Scientist: The target is an archaeal DUF86 domain-containing protein: MVRDRIVRTKLQEIKENLTIVKKNLPETYEKFSKMGLVKDGIYKKIEFCIQNVIDICSILNADLELGLPADETAIIENITRHGIIDQNLSEKLKLMKGFRNILVHRYGNIHDKQAFTVINDNLGDFNQFIKEITHFLNENTVV

The starting binder is an antibody Fv: VH: EVQLVESGGGLVKPGGSLKLSCAASGFTLDGGVMSWVRQSPEKRLEWVATIDLEIDVEYYPDSVKGRFTISRDNAKNTLYLQMSSLRSDDTAIYYCTRKVIGEILTEYWGQGTILTVSS VL: DIVVTQSPKFMSTSAGDRVSITCKARQDVYKYLNWYQQKPGQSPKLLIYRASNRLTGVPDRFTGSGSGTDFTLTISSVQSEDVADYFCQQSFRSNKTFGAGTKLELK

Folding the sequences together gives this model.
């Protein structure tokens, strides 16, 4: 039994925060670097989206009894092994987990040019995650 | 009550095209998963297309990819299967199906429409 | 596409008998294995999803079991209304393939 409502709520939270990020994310790094507090807001919203991705994967691991994962990488790998997300998306989620850890811990200054690139490269990956999880729920779970 | 009624089958020559329809009643085409499944004269079942109506994503097996397209018209409450480059081994009964998951799983099948591909 | 092999192809049995139909997948499909029943002149009907879960209205005498590559549908006491073709279907990664079917008849 999957906690479908909670998973769908977290997917919606990702979607809403990505809409705000996309509305505020400028076309160039040059503009991004000058945004002040808005830049910090974008970082925080991306951090939140990545955490929701990990939380959803953790819920599915537990509710589908996919095994006891040792860490967050194993959570993602179990989801992939069981056909819930594809391998390419799995690899991108593991990289996003690394980026989230940088955003959370704030060790040294964030390298804003690299962060801008990572954010732009991963916006589509969140949408793909939303679609793949939604389809899995629509095919395979009972609320 | 949910009903699925397929239509549009017939006799087509190899290389031809045909569009099947699945008229839906008792629900709207805004959610759930719908599929086309065919059954050969030898009674072999083969899945040929799926659409997830919530996210608007289509899936196909390699045997029909590039030749078949699943689509919908929400105003007519109708699912379609557009078929092209038809071959004799596409001869089958074509069923429209719908999977709905709530507190229980429910799967609906129509009665099917017959496609014959022959010279 | 994942090949699934179903056996036996035909089964002739007496009412009240216990029968088993097997389905073997060529690779691990975990629990993504379904069972369908098709009575003469009717469309297929889903009986069991994710290896062992009966749909509402499916009698208790139908039991699905297995995981990975080996799956079984068991009918614990065959009734006359169970005369049908039975098909397994794997649905791993939203790709679907069916077994060739098993025709169940009563003597």

Where does it sit?

Colleague: Against the target's C-terminal helix and tail, from Lys131 to Val143, with further contacts at Arg8 and from Thr80 to Gly83. H: and L: mark the binder's heavy and light chains, each numbered sequentially, and unprefixed residues are the target's. All structures and binding effects here are predicted, not measured.

Scientist: The starting design is our baseline. Does L:Phe92 to Asp leave binding unchanged?

Colleague: No, predicted binding drops sharply. In CDR-L3, the phenylalanine rests against His82 and Gly83, whereas aspartate only grazes Gly83 and His135. The pose shifts and H:Asp52 loses His135. A small, charged group probably cannot replace the ring's packing surface.

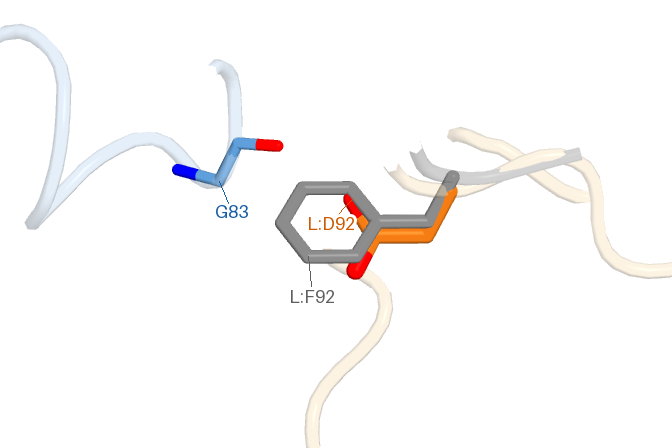
L:Phe92 to Asp near Gly83, with the old binder overlaid on the new pose, the old side chain gray, the new one orange and target residues blue. These views use one predicted model apiece and draw its polar contacts as dashes; the discussion ignores those that don't recur across predictions.

Scientist: What happens to affinity with H:Asp52 to Gln, H:Lys99 to Gln and H:Gly102 to Ile?

Colleague: Predicted affinity falls steeply, and no reliable pose emerges. In the baseline, H:Asp52 hydrogen-bonds to His135 and Asn138, H:Lys99 forms a salt bridge with Glu139, and H:Gly102 pairs backbone to backbone with Val143. Glutamine cannot make that salt bridge, but any of the replacements could be responsible.

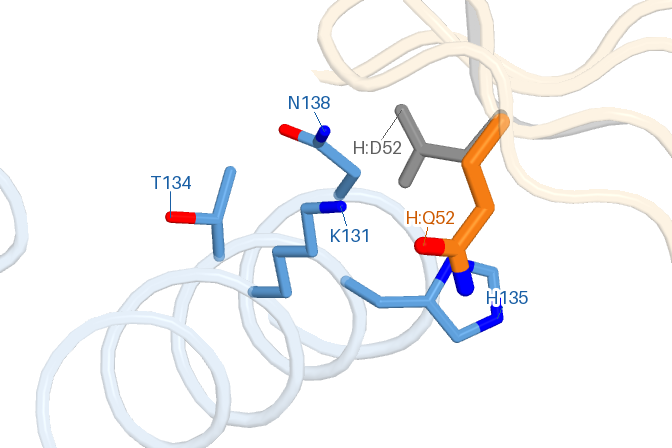
H:Asp52 to Gln, overlaid on the earlier pose near Thr134, His135 and Asn138.

Scientist: True or false: H:Gly102 to Asp alone changes binding very little.

Colleague: True, in the prediction. This CDR-H3 position gives up its backbone hydrogen bond and just brushes Val143, so that bond seems dispensable. The baseline keeps glycine.

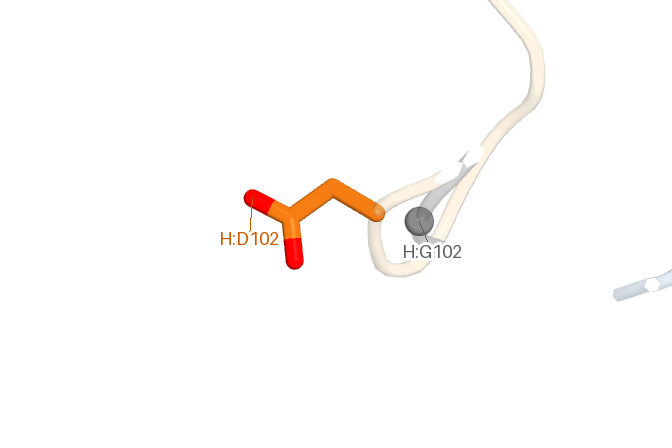
H:Gly102 to Asp, with no target residue close enough to draw.

Scientist: Does H:Ile101 to His, next door, leave binding unchanged?

Colleague: Yes, computed binding is about the same. Isoleucine lies along Asn138 through Val142. Histidine keeps the Asn138 contact and hydrogen-bonds to the Leu137 backbone, perhaps offsetting the lost packing. Isoleucine stays.

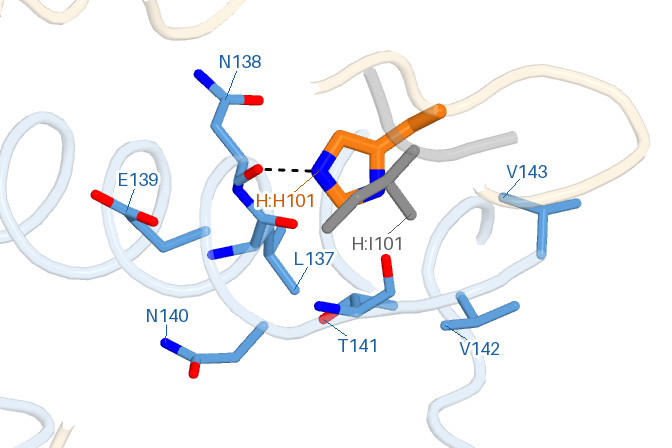
H:Ile101 to His beside Leu137 through Val143.

Scientist: What does L:Lys96 to Asp do to affinity?

Colleague: Predicted affinity rises, making this the baseline. The CDR-L3 lysine's salt bridge with Glu139 disappears, and aspartate hardly reaches His135. However, the pose shifts: H:Asp52 leaves His135 for Thr134 and a salt bridge with Arg8, while H:Glu54 gains one with Arg5. The benefit probably comes from this repositioning.

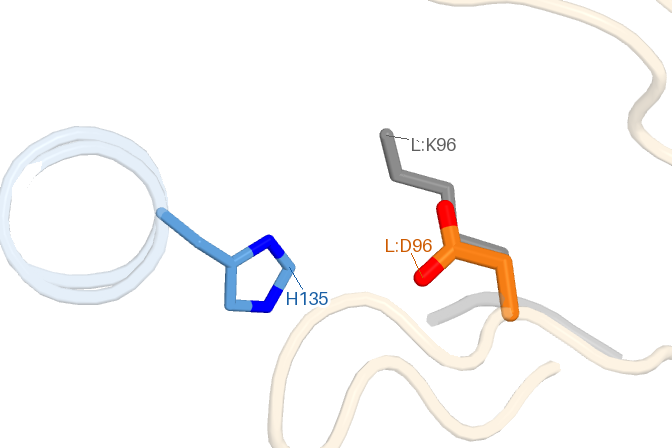
L:Lys96 to Asp near His135, with the old binder overlaid on the new pose.

Scientist: True or false: H:Tyr59 to Arg makes little difference.

Colleague: False; predicted binding deteriorates badly, with no dependable pose, so tyrosine stays. This CDR-H2 residue lies against Lys131 and His135 and hydrogen-bonds to their backbones. Arginine lacks the aromatic ring and brings positive charge near Lys131, either of which might hurt.

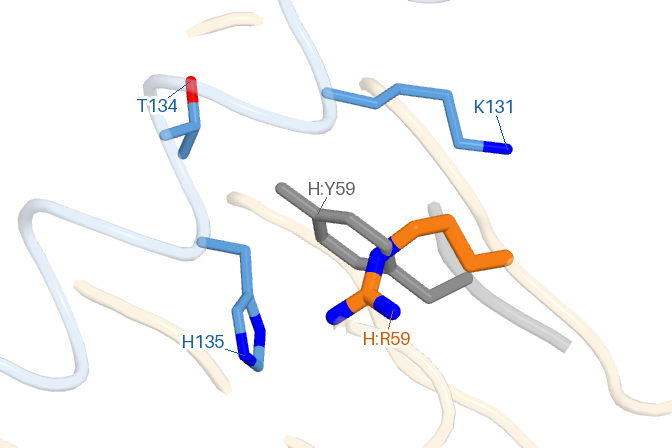
H:Tyr59 to Arg, overlaid on the earlier pose near Lys131, Thr134 and His135.

Scientist: Do H:Asp52 to Asn, H:Ile55 to Ser and L:Tyr32 to Ser leave binding unchanged?

Colleague: No, modelled binding goes far down, and the pose is uncertain. Asparagine lacks the charge that pairs with Arg8. The serines remove bulk where H:Ile55 meets Leu11, Gln12 and Thr134, and where L:Tyr32 covers Glu139 and hydrogen-bonds to Asn140. These effects cannot be separated, and none of the replacements is kept.

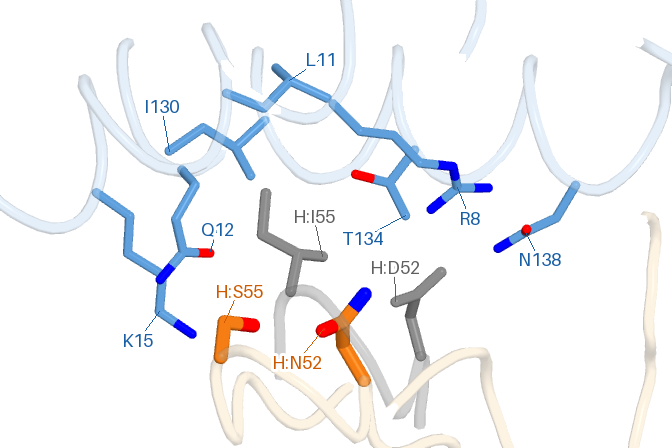
H:Ile55 to Ser and H:Asp52 to Asn, overlaid on the earlier pose near Arg8, Leu11, Thr134 and Asn138.

Scientist: What happens to affinity with H:Ile55 to Leu?

Colleague: It is predicted to rise, and leucine joins the baseline. It retains the packing on Leu11, Gln12 and Thr134 and the backbone hydrogen bond to Lys15, and also reaches Arg8. Branching farther from the backbone may fit better between these helices, even though H:Asp56 and H:Glu58 lose backbone hydrogen bonds.

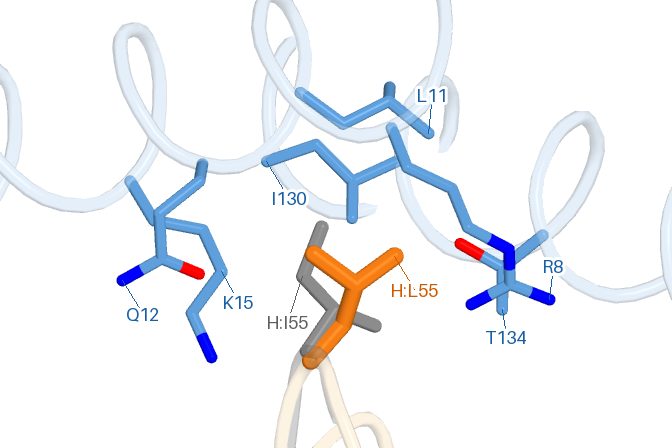
H:Ile55 to Leu among Arg8, Leu11, Gln12, Lys15 and Thr134.

Scientist: True or false: the same replacement in CDR-H3, H:Ile101 to Leu, changes binding very little.

Colleague: True, as modelled. Isoleucine now touches Asn138 and Thr141, while leucine touches Glu139, Asn140 and Thr141. The target's tail seems to accommodate different shapes, and the baseline stands.

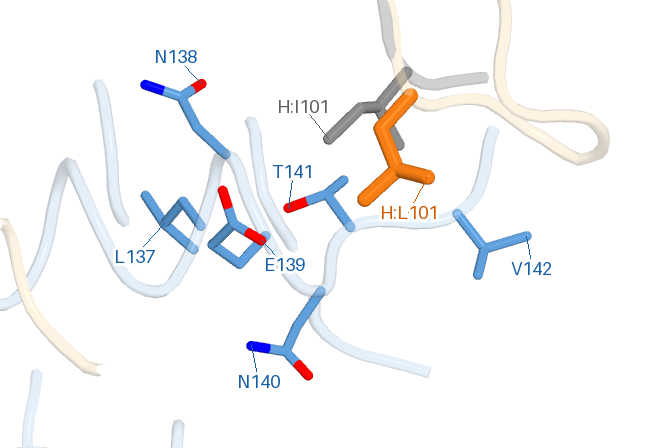
H:Ile101 to Leu beside Leu137 through Val142.

Scientist: Do L:Tyr30 to Arg, L:Ser91 to Thr and L:Asp96 to Lys leave binding unchanged?

Colleague: No, predicted binding goes up, and all three enter the baseline. In CDR-L1, arginine keeps the hydrogen bond to the Arg81 backbone but loses tyrosine's packing on His82 and Gly83. Threonine preserves serine's hydrogen bonds to His135 and Glu139 and adds packing on Glu139, plausibly through its extra methyl group. The restored lysine has no lasting target contact, so the shifted pose evidently doesn't require aspartate there. No single replacement can be credited.

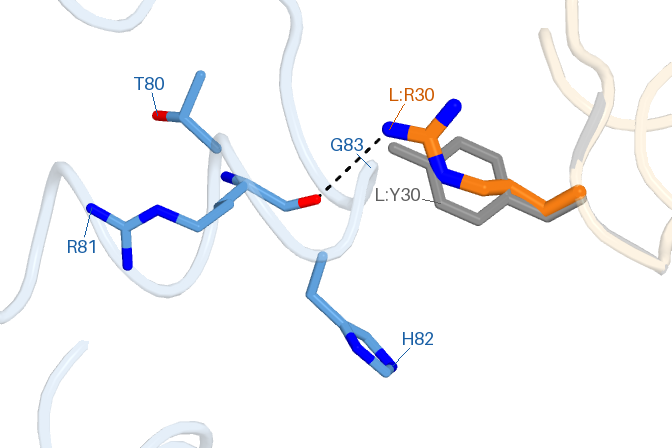
L:Tyr30 to Arg beside Thr80, Arg81, His82 and Gly83.

Scientist: How does affinity respond to H:Glu54 to Arg, L:Tyr32 to Leu and L:Arg93 to Leu?

Colleague: Computed affinity falls, so the baseline holds. At H:54, a salt bridge with Arg8 gives way to contact between like charges. L:Leu32 still packs on Glu139 and Asn140, but loses the hydrogen bond to Asn140. L:Leu93 gives up arginine's hydrogen bonds to the Gly83 and Ile85 backbones and its contact with Asp86. Together, these polar losses may explain the decline.

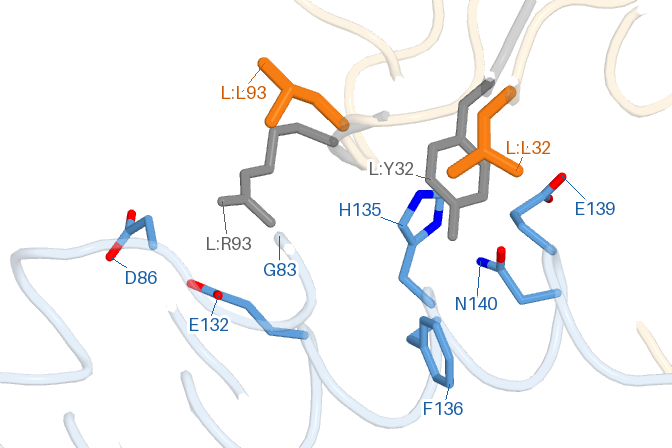
L:Arg93 to Leu and L:Tyr32 to Leu near Gly83, Asp86, Glu139 and Asn140.

Scientist: True or false: H:Glu54 to Met, L:Arg93 to Met and L:Ser94 to Lys barely change binding.

Colleague: False; predicted binding deteriorates, and they are dropped. L:Lys94 trades serine's His135 contact for salt bridges with Asp86 and Glu132. But the methionines merely pack where their predecessors paired with Arg8 or hydrogen-bonded to Gly83 and Ile85, and L:Tyr32 loses its bond to Asn140. As in the previous round, those polar contacts appear valuable, though none is tested alone.

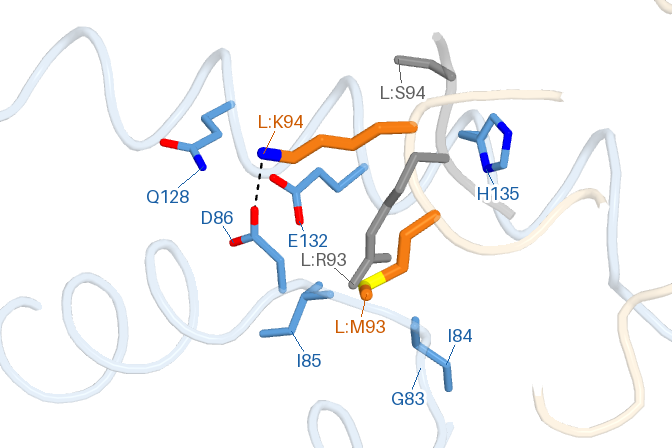
L:Arg93 to Met and L:Ser94 to Lys near Gly83, Ile85, Asp86 and Glu132.

Scientist: Do H:Tyr59 to His, H:Ile101 to Lys and L:Lys31 to Glu leave binding unchanged?

Colleague: Yes, the prediction is roughly level, so the baseline stays. Histidine holds on to Lys131 but loses His135. Its ring may suit this spot better than arginine does, although the other replacements could mask a cost. H:Lys101 keeps the Thr141 contact and adds hydrogen bonds to the Leu137 and Asn140 backbones. Neither residue at L:31 engages the target consistently.

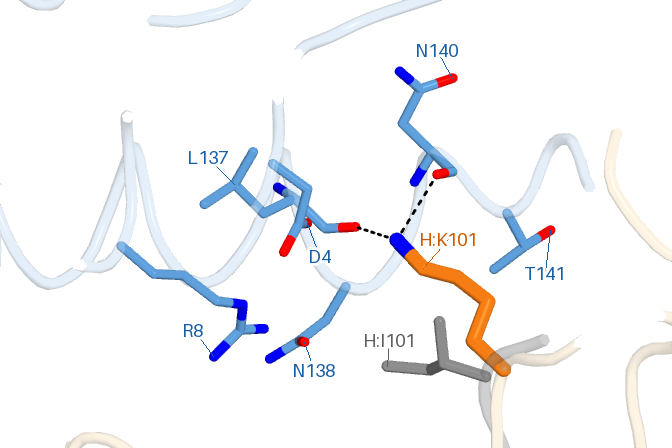
H:Ile101 to Lys near Leu137, Asn140 and Thr141.

Scientist: What happens to affinity with H:Leu55 to Tyr, H:Glu103 to Trp and L:Tyr32 to Glu?

Colleague: Predicted affinity falls a long way, and the binder adopts a different pose. H:Glu103 only skims Val143, whereas tryptophan settles among hydrophobic residues including Leu95, Met96, Phe99 and Phe126. Meanwhile H:55 loses its hold around Leu11, and L:32 leaves Glu139 and Asn140. Extensive packing by one side chain apparently doesn't make up for disrupting the existing interface.

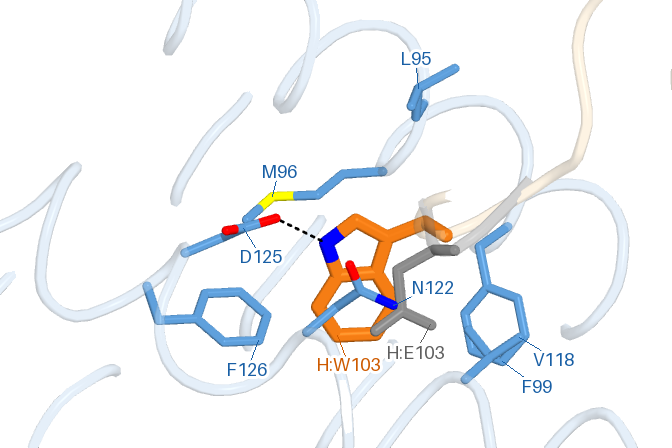
H:Glu103 to Trp near Leu95, Met96, Phe99 and Phe126, with the old binder overlaid on the new pose.

Scientist: Which design comes out best overall?

Colleague: The standing baseline, with H:Ile55 to Leu, L:Tyr30 to Arg and L:Ser91 to Thr, and L:96 back at its original lysine. It is predicted to bind far better than the start, with a confidently modelled interface: VH: EVQLVESGGGLVKPGGSLKLSCAASGFTLDGGVMSWVRQSPEKRLEWVATIDLELDVEYYPDSVKGRFTISRDNAKNTLYLQMSSLRSDDTAIYYCTRKVIGEILTEYWGQGTILTVSS VL: DIVVTQSPKFMSTSAGDRVSITCKARQDVRKYLNWYQQKPGQSPKLLIYRASNRLTGVPDRFTGSGSGTDFTLTISSVQSEDVADYFCQQTFRSNKTFGAGTKLELK

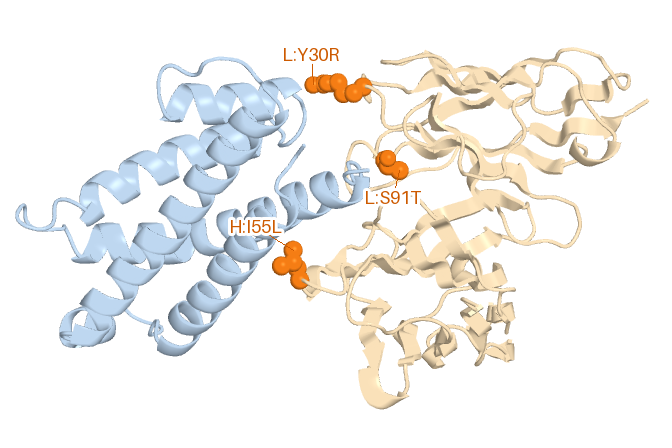
The final complex, with the target pale blue, the binder pale orange and side chains that differ from the start as orange spheres.

Scientist: So what does this target want from a binder?

Colleague: The predictions favor leucine at H:55, against Leu11, Gln12 and Thr134, and aromatic rings at H:59, beside Lys131 and His135, and L:92, beside Gly83. Single replacements support those choices.

Grouped replacements suggest keeping acidic H:Asp52 and H:Glu54 facing Arg8, basic H:Lys99 facing Glu139, and the hydrogen bonds from L:Tyr32 to Asn140 and from L:Arg93 to the Gly83 and Ile85 backbones. L:Thr91 against Glu139 and L:Arg30 at the Arg81 backbone are favored as part of a set. H:101 tolerates varied side chains and H:102 accepts aspartate, without predicted gain.

The predictions argue against aspartate at L:92, arginine at H:59, and trading established salt bridges and hydrogen bonds for packing alone.